The starting design was a 66-residue helical minibinder that laid its second and third helices across the strands and neighbouring loops of its target, a DUF3168 domain-containing protein from Micrococcaceae.

Target sequence: MIKEHYDAVKALLPGTVRVHMWNVPADPVYPYVVLWGDLGEESSGGPDGDSLRDDPDVLSIRIRATYVGLNGDSMLIVARNARAALNRKTPVVAGWHPNPLRQAVLMDGQVDTDVTLTGGGNPTYAVDEFALVSHKL

Starting binder: MKKLSIEEMREVAREMFGKVKSKKEVKNKIALLLAKQAHINPGGLTFAQQDAFMKEMLEEYEEAKQ

Predicted starting complex, target first:
Amino acid sequence: MIKEHYDAVKALLPGTVRVHMWNVPADPVYPYVVLWGDLGEESSGGPDGDSLRDDPDVLSIRIRATYVGLNGDSMLIVARNARAALNRKTPVVAGWHPNPLRQAVLMDGQVDTDVTLTGGGNPTYAVDEFALVSHKL
Amino acid sequence: MKKLSIEEMREVAREMFGKVKSKKEVKNKIALLLAKQAHINPGGLTFAQQDAFMKEMLEEYEEAKQ
Repeated sequence: MIKEHYDAVKALLPGTVRVHMWNVPADPVYPYVVLWGDLGEESSGGPDGDSLRDDPDVLSIRIRATYVGLNGDSMLIVARNARAALNRKTPVVAGWHPNPLRQAVLMDGQVDTDVTLTGGGNPTYAVDEFALVSHKL
Repeated sequence: MKKLSIEEMREVAREMFGKVKSKKEVKNKIALLLAKQAHINPGGLTFAQQDAFMKEMLEEYEEAKQ
């Protein structure tokens, strides 16, 4: 069920956005987005969540998007496109009713001075975190 | 970038303390370190461990600036 939610979030991104899941290949093509996150928290019914049921019916995941560009402008463009596709959008997962994703900034834009690109210059990074809460139908 | 142990990551973070002007700046640089490490070492720190790492390093930064 967690994998299906990650797949559904990835599916929200348009084909024009280059997406990597969890890790980045060596020598990546810029710009790109990395989707990654936690294993989520699962609970069963009721406010206290201590039901004897084995079957969880609420899933809460923190999903992050790392935006990486050749420079600040390149990063901002891919971040804008990804945010437009993700923020306040609802992934589709069979058998579940996810809430719309809610975006927050995790890391402001940062230049990575430890990496020098072939044409000169340094890549720029930013990270968002999206809250995903999903209810089993 | 190469995979770092948690202690190596601490040393990298501590090297930033004298090079930054604010807590927000060091937080952003530590966040970059954590993100880059996560993307080359997906079996590394959990989100809970990353949150704890950030909290601990920011506390060290504040103590160093007293």

All structures and outcomes here were computed, with binding predicted from modelled interfaces and never measured.

Along binder helix 2, K24 and N28 engaged target D108, while A31 and L32 rested on target M107. Binder K36 paired with target D112, A38 touched target W36, and H39 sat among target V24, V34, W36 and T66. From helix 3, F47 lay against target W36 and the nearby R62 and R64, with binder Q50 and D51 supplying polar contacts to that arginine pair. This was the first baseline.

## Trial 1: N28->Y

In summary, N28->Y was a large predicted setback. On helix 2, the asparagine had hydrogen-bonded to both the side chain and backbone of target D108 and rested against Q110. With tyrosine, the binder could not be placed with confidence. A bulky ring probably could not reproduce the short reach of the amide.

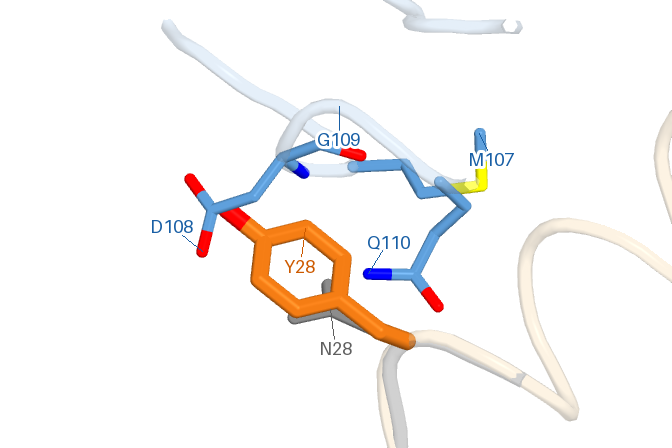
N28->Y laid onto the earlier pose, with the old side chain gray, the new one orange and target residues, including D108 and Q110, blue. In every panel, a dashed line is a polar contact in that particular model; the text goes by what most predictions agree on, which may be fewer bonds.

## Trial 2: K36->Y

K36->Y seemed to hurt predicted binding badly. This helix 2 lysine had formed a salt bridge with target D112 and lain against Y125, and the variant had no reliable pose. Tyrosine offered an aromatic surface but no positive charge, which I suspect was a poor trade beside an aspartate.

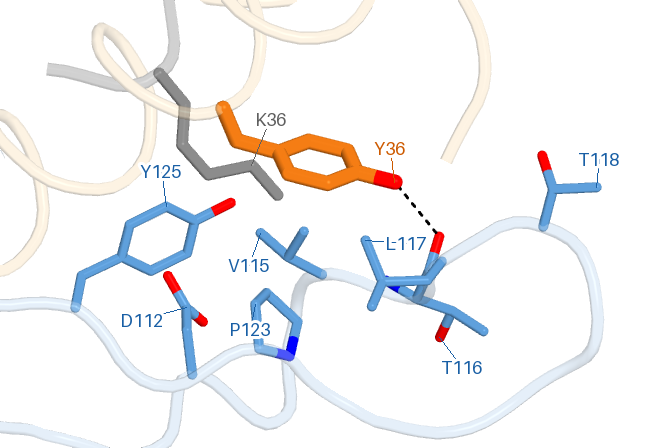
K36->Y with target residues including D112, V115 and Y125.

## Trial 3: F47->Y

F47->Y sharply weakened predicted affinity for the target. The phenylalanine on helix 3 had covered target W36, G37, D38, R62 and R64. Adding just a hydroxyl left the binder without a dependable placement, suggesting that the site had little room for a longer side chain or little tolerance for a polar tip.

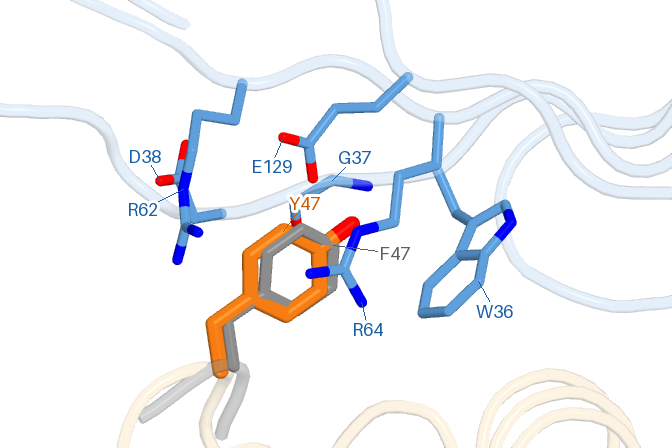
F47->Y among target W36, G37, D38, R62, R64 and E129.

## Trial 4: K36->M

My reading of the prediction was that K36->M greatly weakened binding. Methionine resembles the flexible stem of lysine and could in principle still lie against target Y125, but it cannot form the salt bridge to D112. No convincing pose emerged, so the stem alone was apparently insufficient.

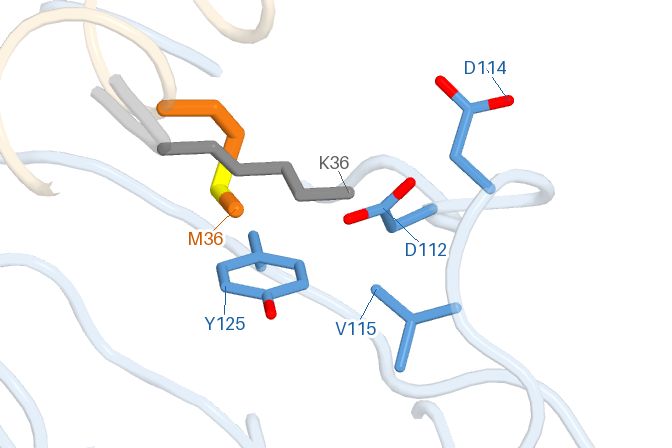
K36->M beside target D112, D114, V115 and Y125.

## Trial 5: D51->Q

D51->Q amounted to a major setback in the prediction. The aspartate on helix 3 had made salt bridges to both target R62 and R64, and with glutamine the binder's position became uncertain. The change removed the charge and lengthened the side chain, and either could have spoiled the pairing.

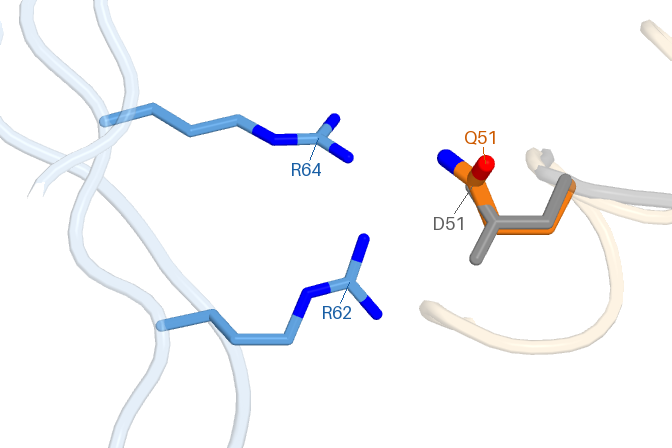
D51->Q laid onto the earlier pose, with target R62 and R64.

## Trial 6: D51->N

D51->N appeared to do severe harm to modelled binding. Asparagine is nearly the size and shape of aspartate, yet it too gave no trustworthy pose. That pointed to the negative charge as the feature needed opposite target R62 and R64.

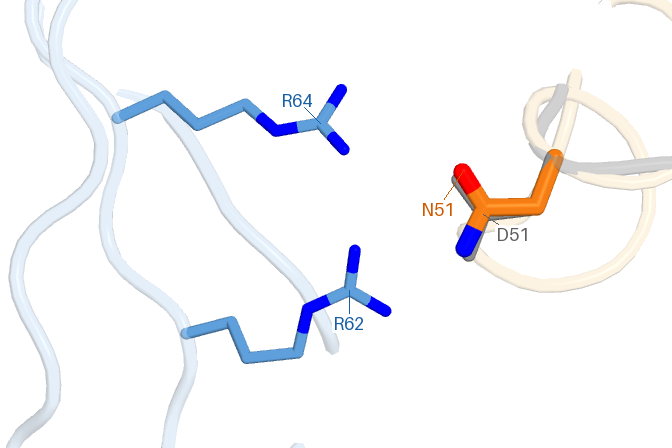
D51->N superposed on the earlier pose, beside target R62 and R64.

## Trial 7: L32->V

With L32->V, computed affinity fell steeply. The leucine had reached from helix 2 to target M107, D112 and Y125, whereas the variant could not be positioned reliably. Valine is also hydrophobic, but it is shorter and branches next to the backbone, so it may have both underfilled the site and strained the helix.

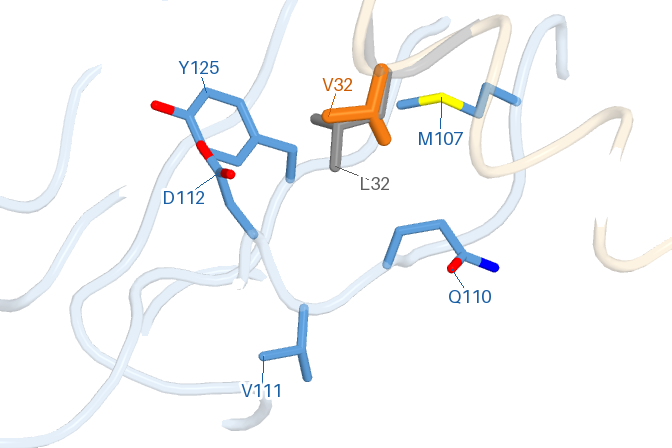
L32->V with target M107, Q110, V111, D112 and Y125.

## Trial 8: P42->V

I read P42->V as leaving predicted binding about the same. The proline, in the binder loop between helices 2 and 3, had only grazed target N23, and valine made no persistent contact, so there was probably little to lose locally. Binder D51 also lost its salt bridge to target R64, without evident cost. The starting design remained the baseline.

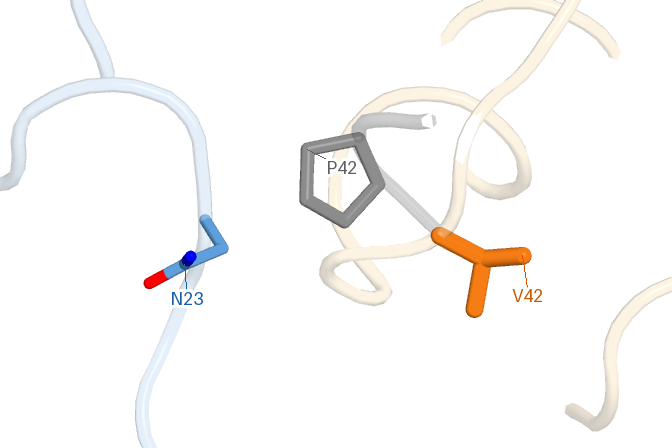
P42->V next to target N23.

## Trial 9: K36->A

The computed result for K36->A was a large setback. Alanine removed both the charge that had met target D112 and the stem that had touched Y125, and no credible pose remained. Since alanine is small and comfortable in helices, lost interactions seemed a likelier cause than crowding.

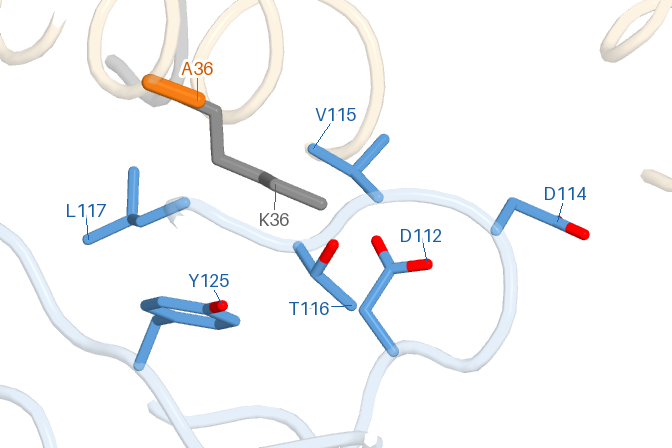
K36->A with target residues including D112, D114 and Y125.

## Trial 10: Q50->M

Q50->M looked very damaging to predicted binding. The glutamine on helix 3 had hydrogen-bonded to target R64, and the methionine variant had no well-defined placement. The two side chains have similar reach, so I inferred that the amide oxygen mattered as a partner for the arginine.

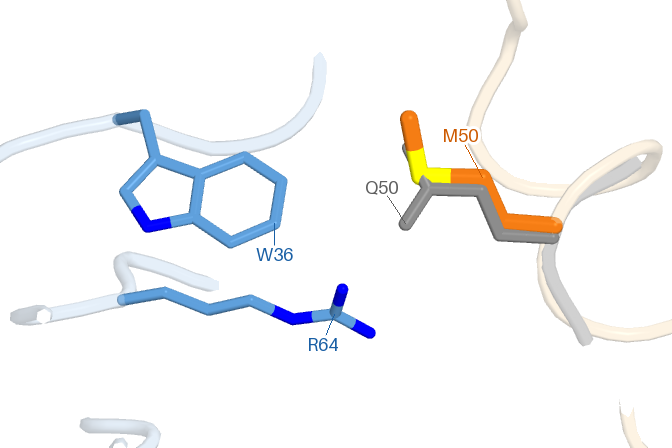
Q50->M laid onto the earlier pose, with target W36 and R64.

## Trial 11: A31->M

A31->M improved predicted affinity for the target. Alanine on helix 2 had touched only target M107, while methionine reached W36 and L106 as well, and binder A35 also settled against target W36. The longer, flexible side chain probably filled a hydrophobic space that alanine had left open.

In exchange, binder N28 lost its packing and side-chain hydrogen bond with target D108, and binder H39 lost its bond to the backbone of target W22. The added packing apparently outweighed these losses, and the variant became the baseline.

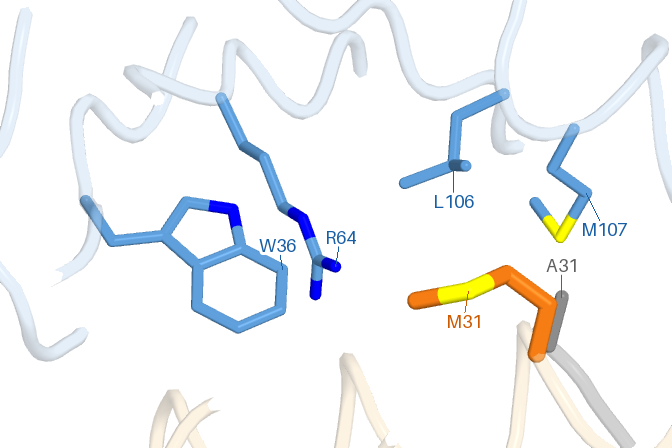
A31->M among target W36, R64, L106 and M107.

## Trial 12: F47->E

I took the prediction for F47->E to mean much weaker binding than the new baseline. Glutamate might seem a natural partner for target R62 and R64, but the binder found no reliable pose. The ring had also covered target W36, G37 and D38, so a carboxylate probably sacrificed nonpolar packing while bringing a like charge close to D38.

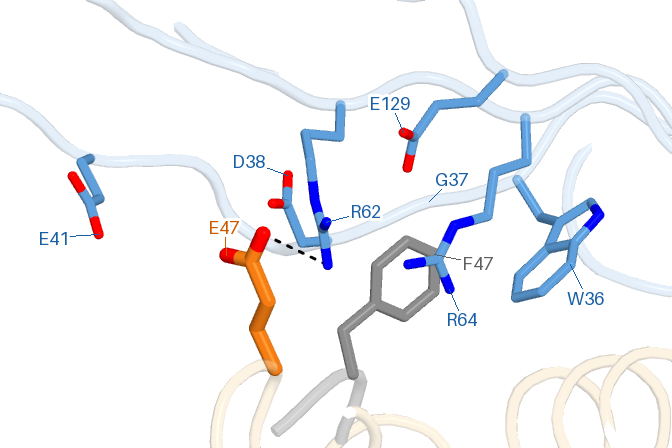
F47->E with target residues including W36, D38, R62 and R64.

## Trial 13: F47->L

In summary, F47->L was a large predicted improvement. Leucine touched the same target residues as phenylalanine, namely W36, G37, D38, R62 and R64, and binder Q50 gained a contact with target W36. The contacts alone hardly explained so large a gain, though a more compact hydrophobic side chain may have let helix 3 seat better. The change joined A31->M in the baseline.

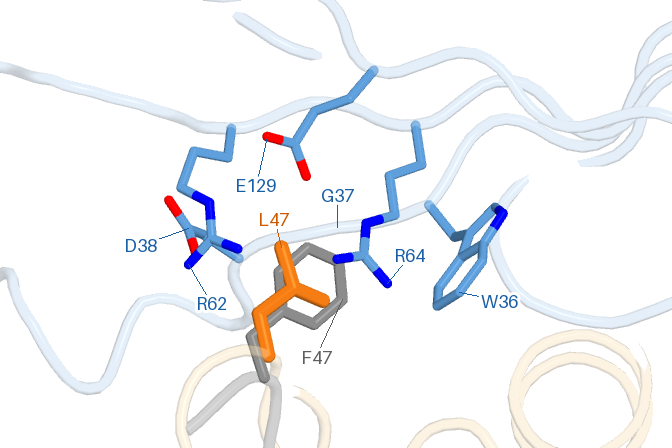
F47->L among target W36, G37, D38, R62, R64 and E129.

## Trial 14: T46->W

T46->W seemed to hurt modelled binding severely. The threonine, in the binder loop just before helix 3, had made no lasting contact with the target. Tryptophan reached target L39, and binder H39 regained its hydrogen bond to the backbone of target W22. These added contacts did not explain the result, although a bulky ring could have disturbed the loop or the start of the helix.

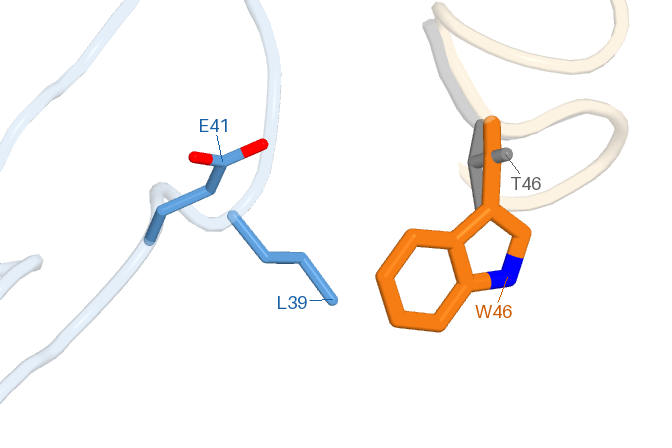
T46->W near target L39 and E41.

## Trial 15: L47->A

L47->A greatly lowered expected affinity. Alanine kept only the contact with target D38, giving up W36, G37, R62 and R64. Elsewhere, binder M31 came away from target W36, and binder P42 from target N23. Trimming position 47 this far probably left a gap that loosened the surrounding interface.

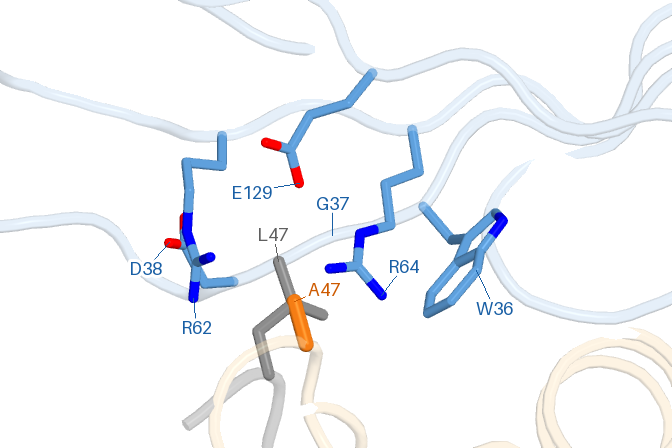
L47->A with target W36, G37, D38, R62, R64 and E129.

## Trial 16: K36->R

My reading was that K36->R weakened predicted binding. Arginine preserved the salt bridge to target D112 and the packing against D112 and Y125, so the contacts gave no reason for the decline. Unlike the neutral replacements, tried on an earlier baseline, it retained a defined pose. Charge therefore seemed important, with the slimmer lysine perhaps fitting better.

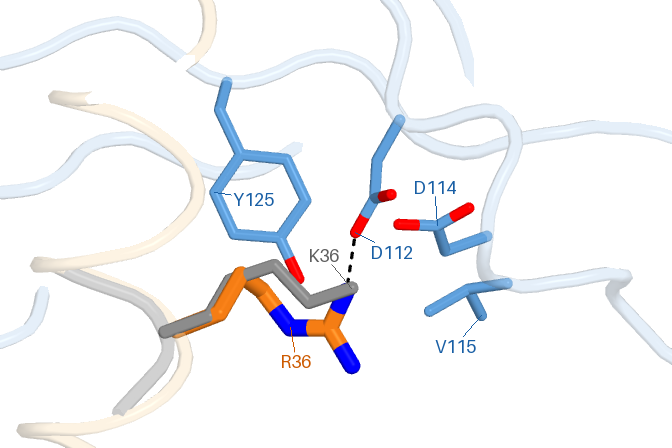
K36->R beside target D112, D114, V115 and Y125.

## Trial 17: D51->N

D51->N, now made on the baseline carrying A31->M/F47->L, was a large predicted setback. The salt bridges to target R62 and R64 gave way to a hydrogen bond to R64, the binder shifted, and its L47 lost contact with target R62. This supported the idea that the carboxylate held helix 3 against the arginine pair.

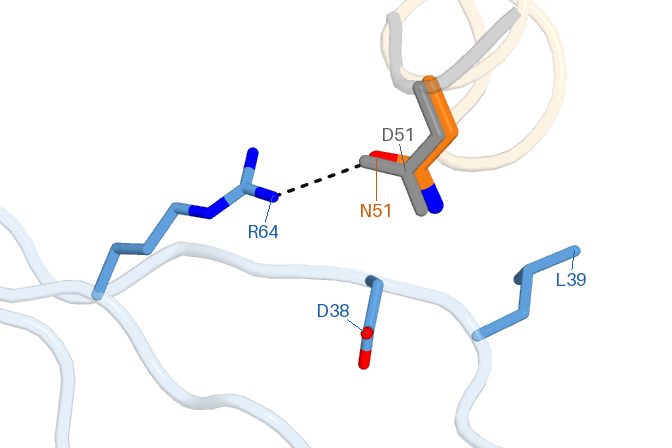
D51->N with the old binder laid onto the new pose, near target D38, L39 and R64.

## Trial 18: H39->F

H39->F appeared to cost a great deal of predicted binding. On helix 2, histidine had hydrogen-bonded to target T66, made a backbone-to-backbone bond with V24, and nestled against V24, V34, W36 and T66. Phenylalanine lost both bonds and the W36 contact, while binder A35 and P42 parted from target W36 and N23, respectively. The pocket seemed to need a ring that could also hydrogen-bond, and the baseline stood.

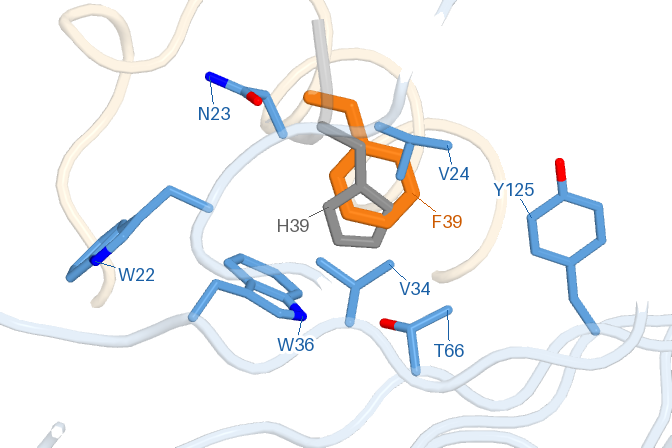
H39->F among target residues including V24, V34, W36 and T66.

## The best design and what the target favored

The best design carried A31->M/F47->L. It had a confidently modelled interface and was predicted to bind far better than the start.

Final binder: MKKLSIEEMREVAREMFGKVKSKKEVKNKIMLLLAKQAHINPGGLTLAQQDAFMKEMLEEYEEAKQ

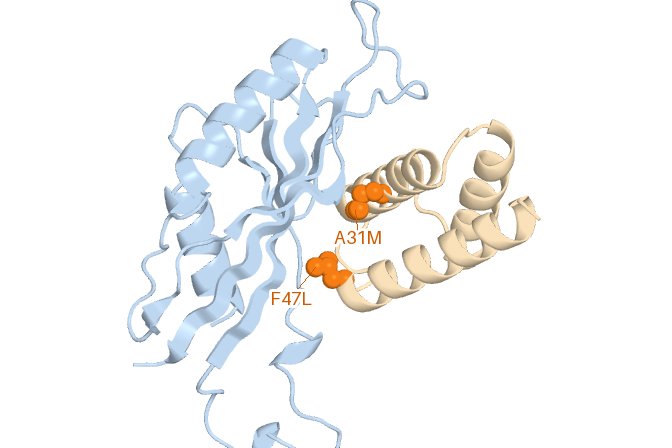
The whole final complex, with the target pale blue, the binder pale orange and the side chains that differ from the start as orange spheres.

The predictions favored well-fitted nonpolar packing around target W36 and M107. That meant a long, flexible methionine at binder position 31, leucine at 32, and a medium-sized hydrophobic residue at 47, where leucine did best. Binder A35 and A38 also touched target W36, though neither was varied.

Around that core, they favored specific polar partners on the binder: aspartate at 51 for target R62 and R64, glutamine at 50 for target R64, lysine at 36 for target D112, and histidine at 39 for target T66. The salt bridge from binder K24 to target D108 persisted but went untested.

They disfavored neutralizing binder positions 36 or 51, replacing the hydrogen-bonding side chains at 39 or 50 with nonpolar ones, putting valine at 32, and adding bulky aromatics at 28 or 46. Position 47 fared poorly when tiny, acidic or tipped with a hydroxyl, and even arginine for lysine at 36 carried a predicted cost.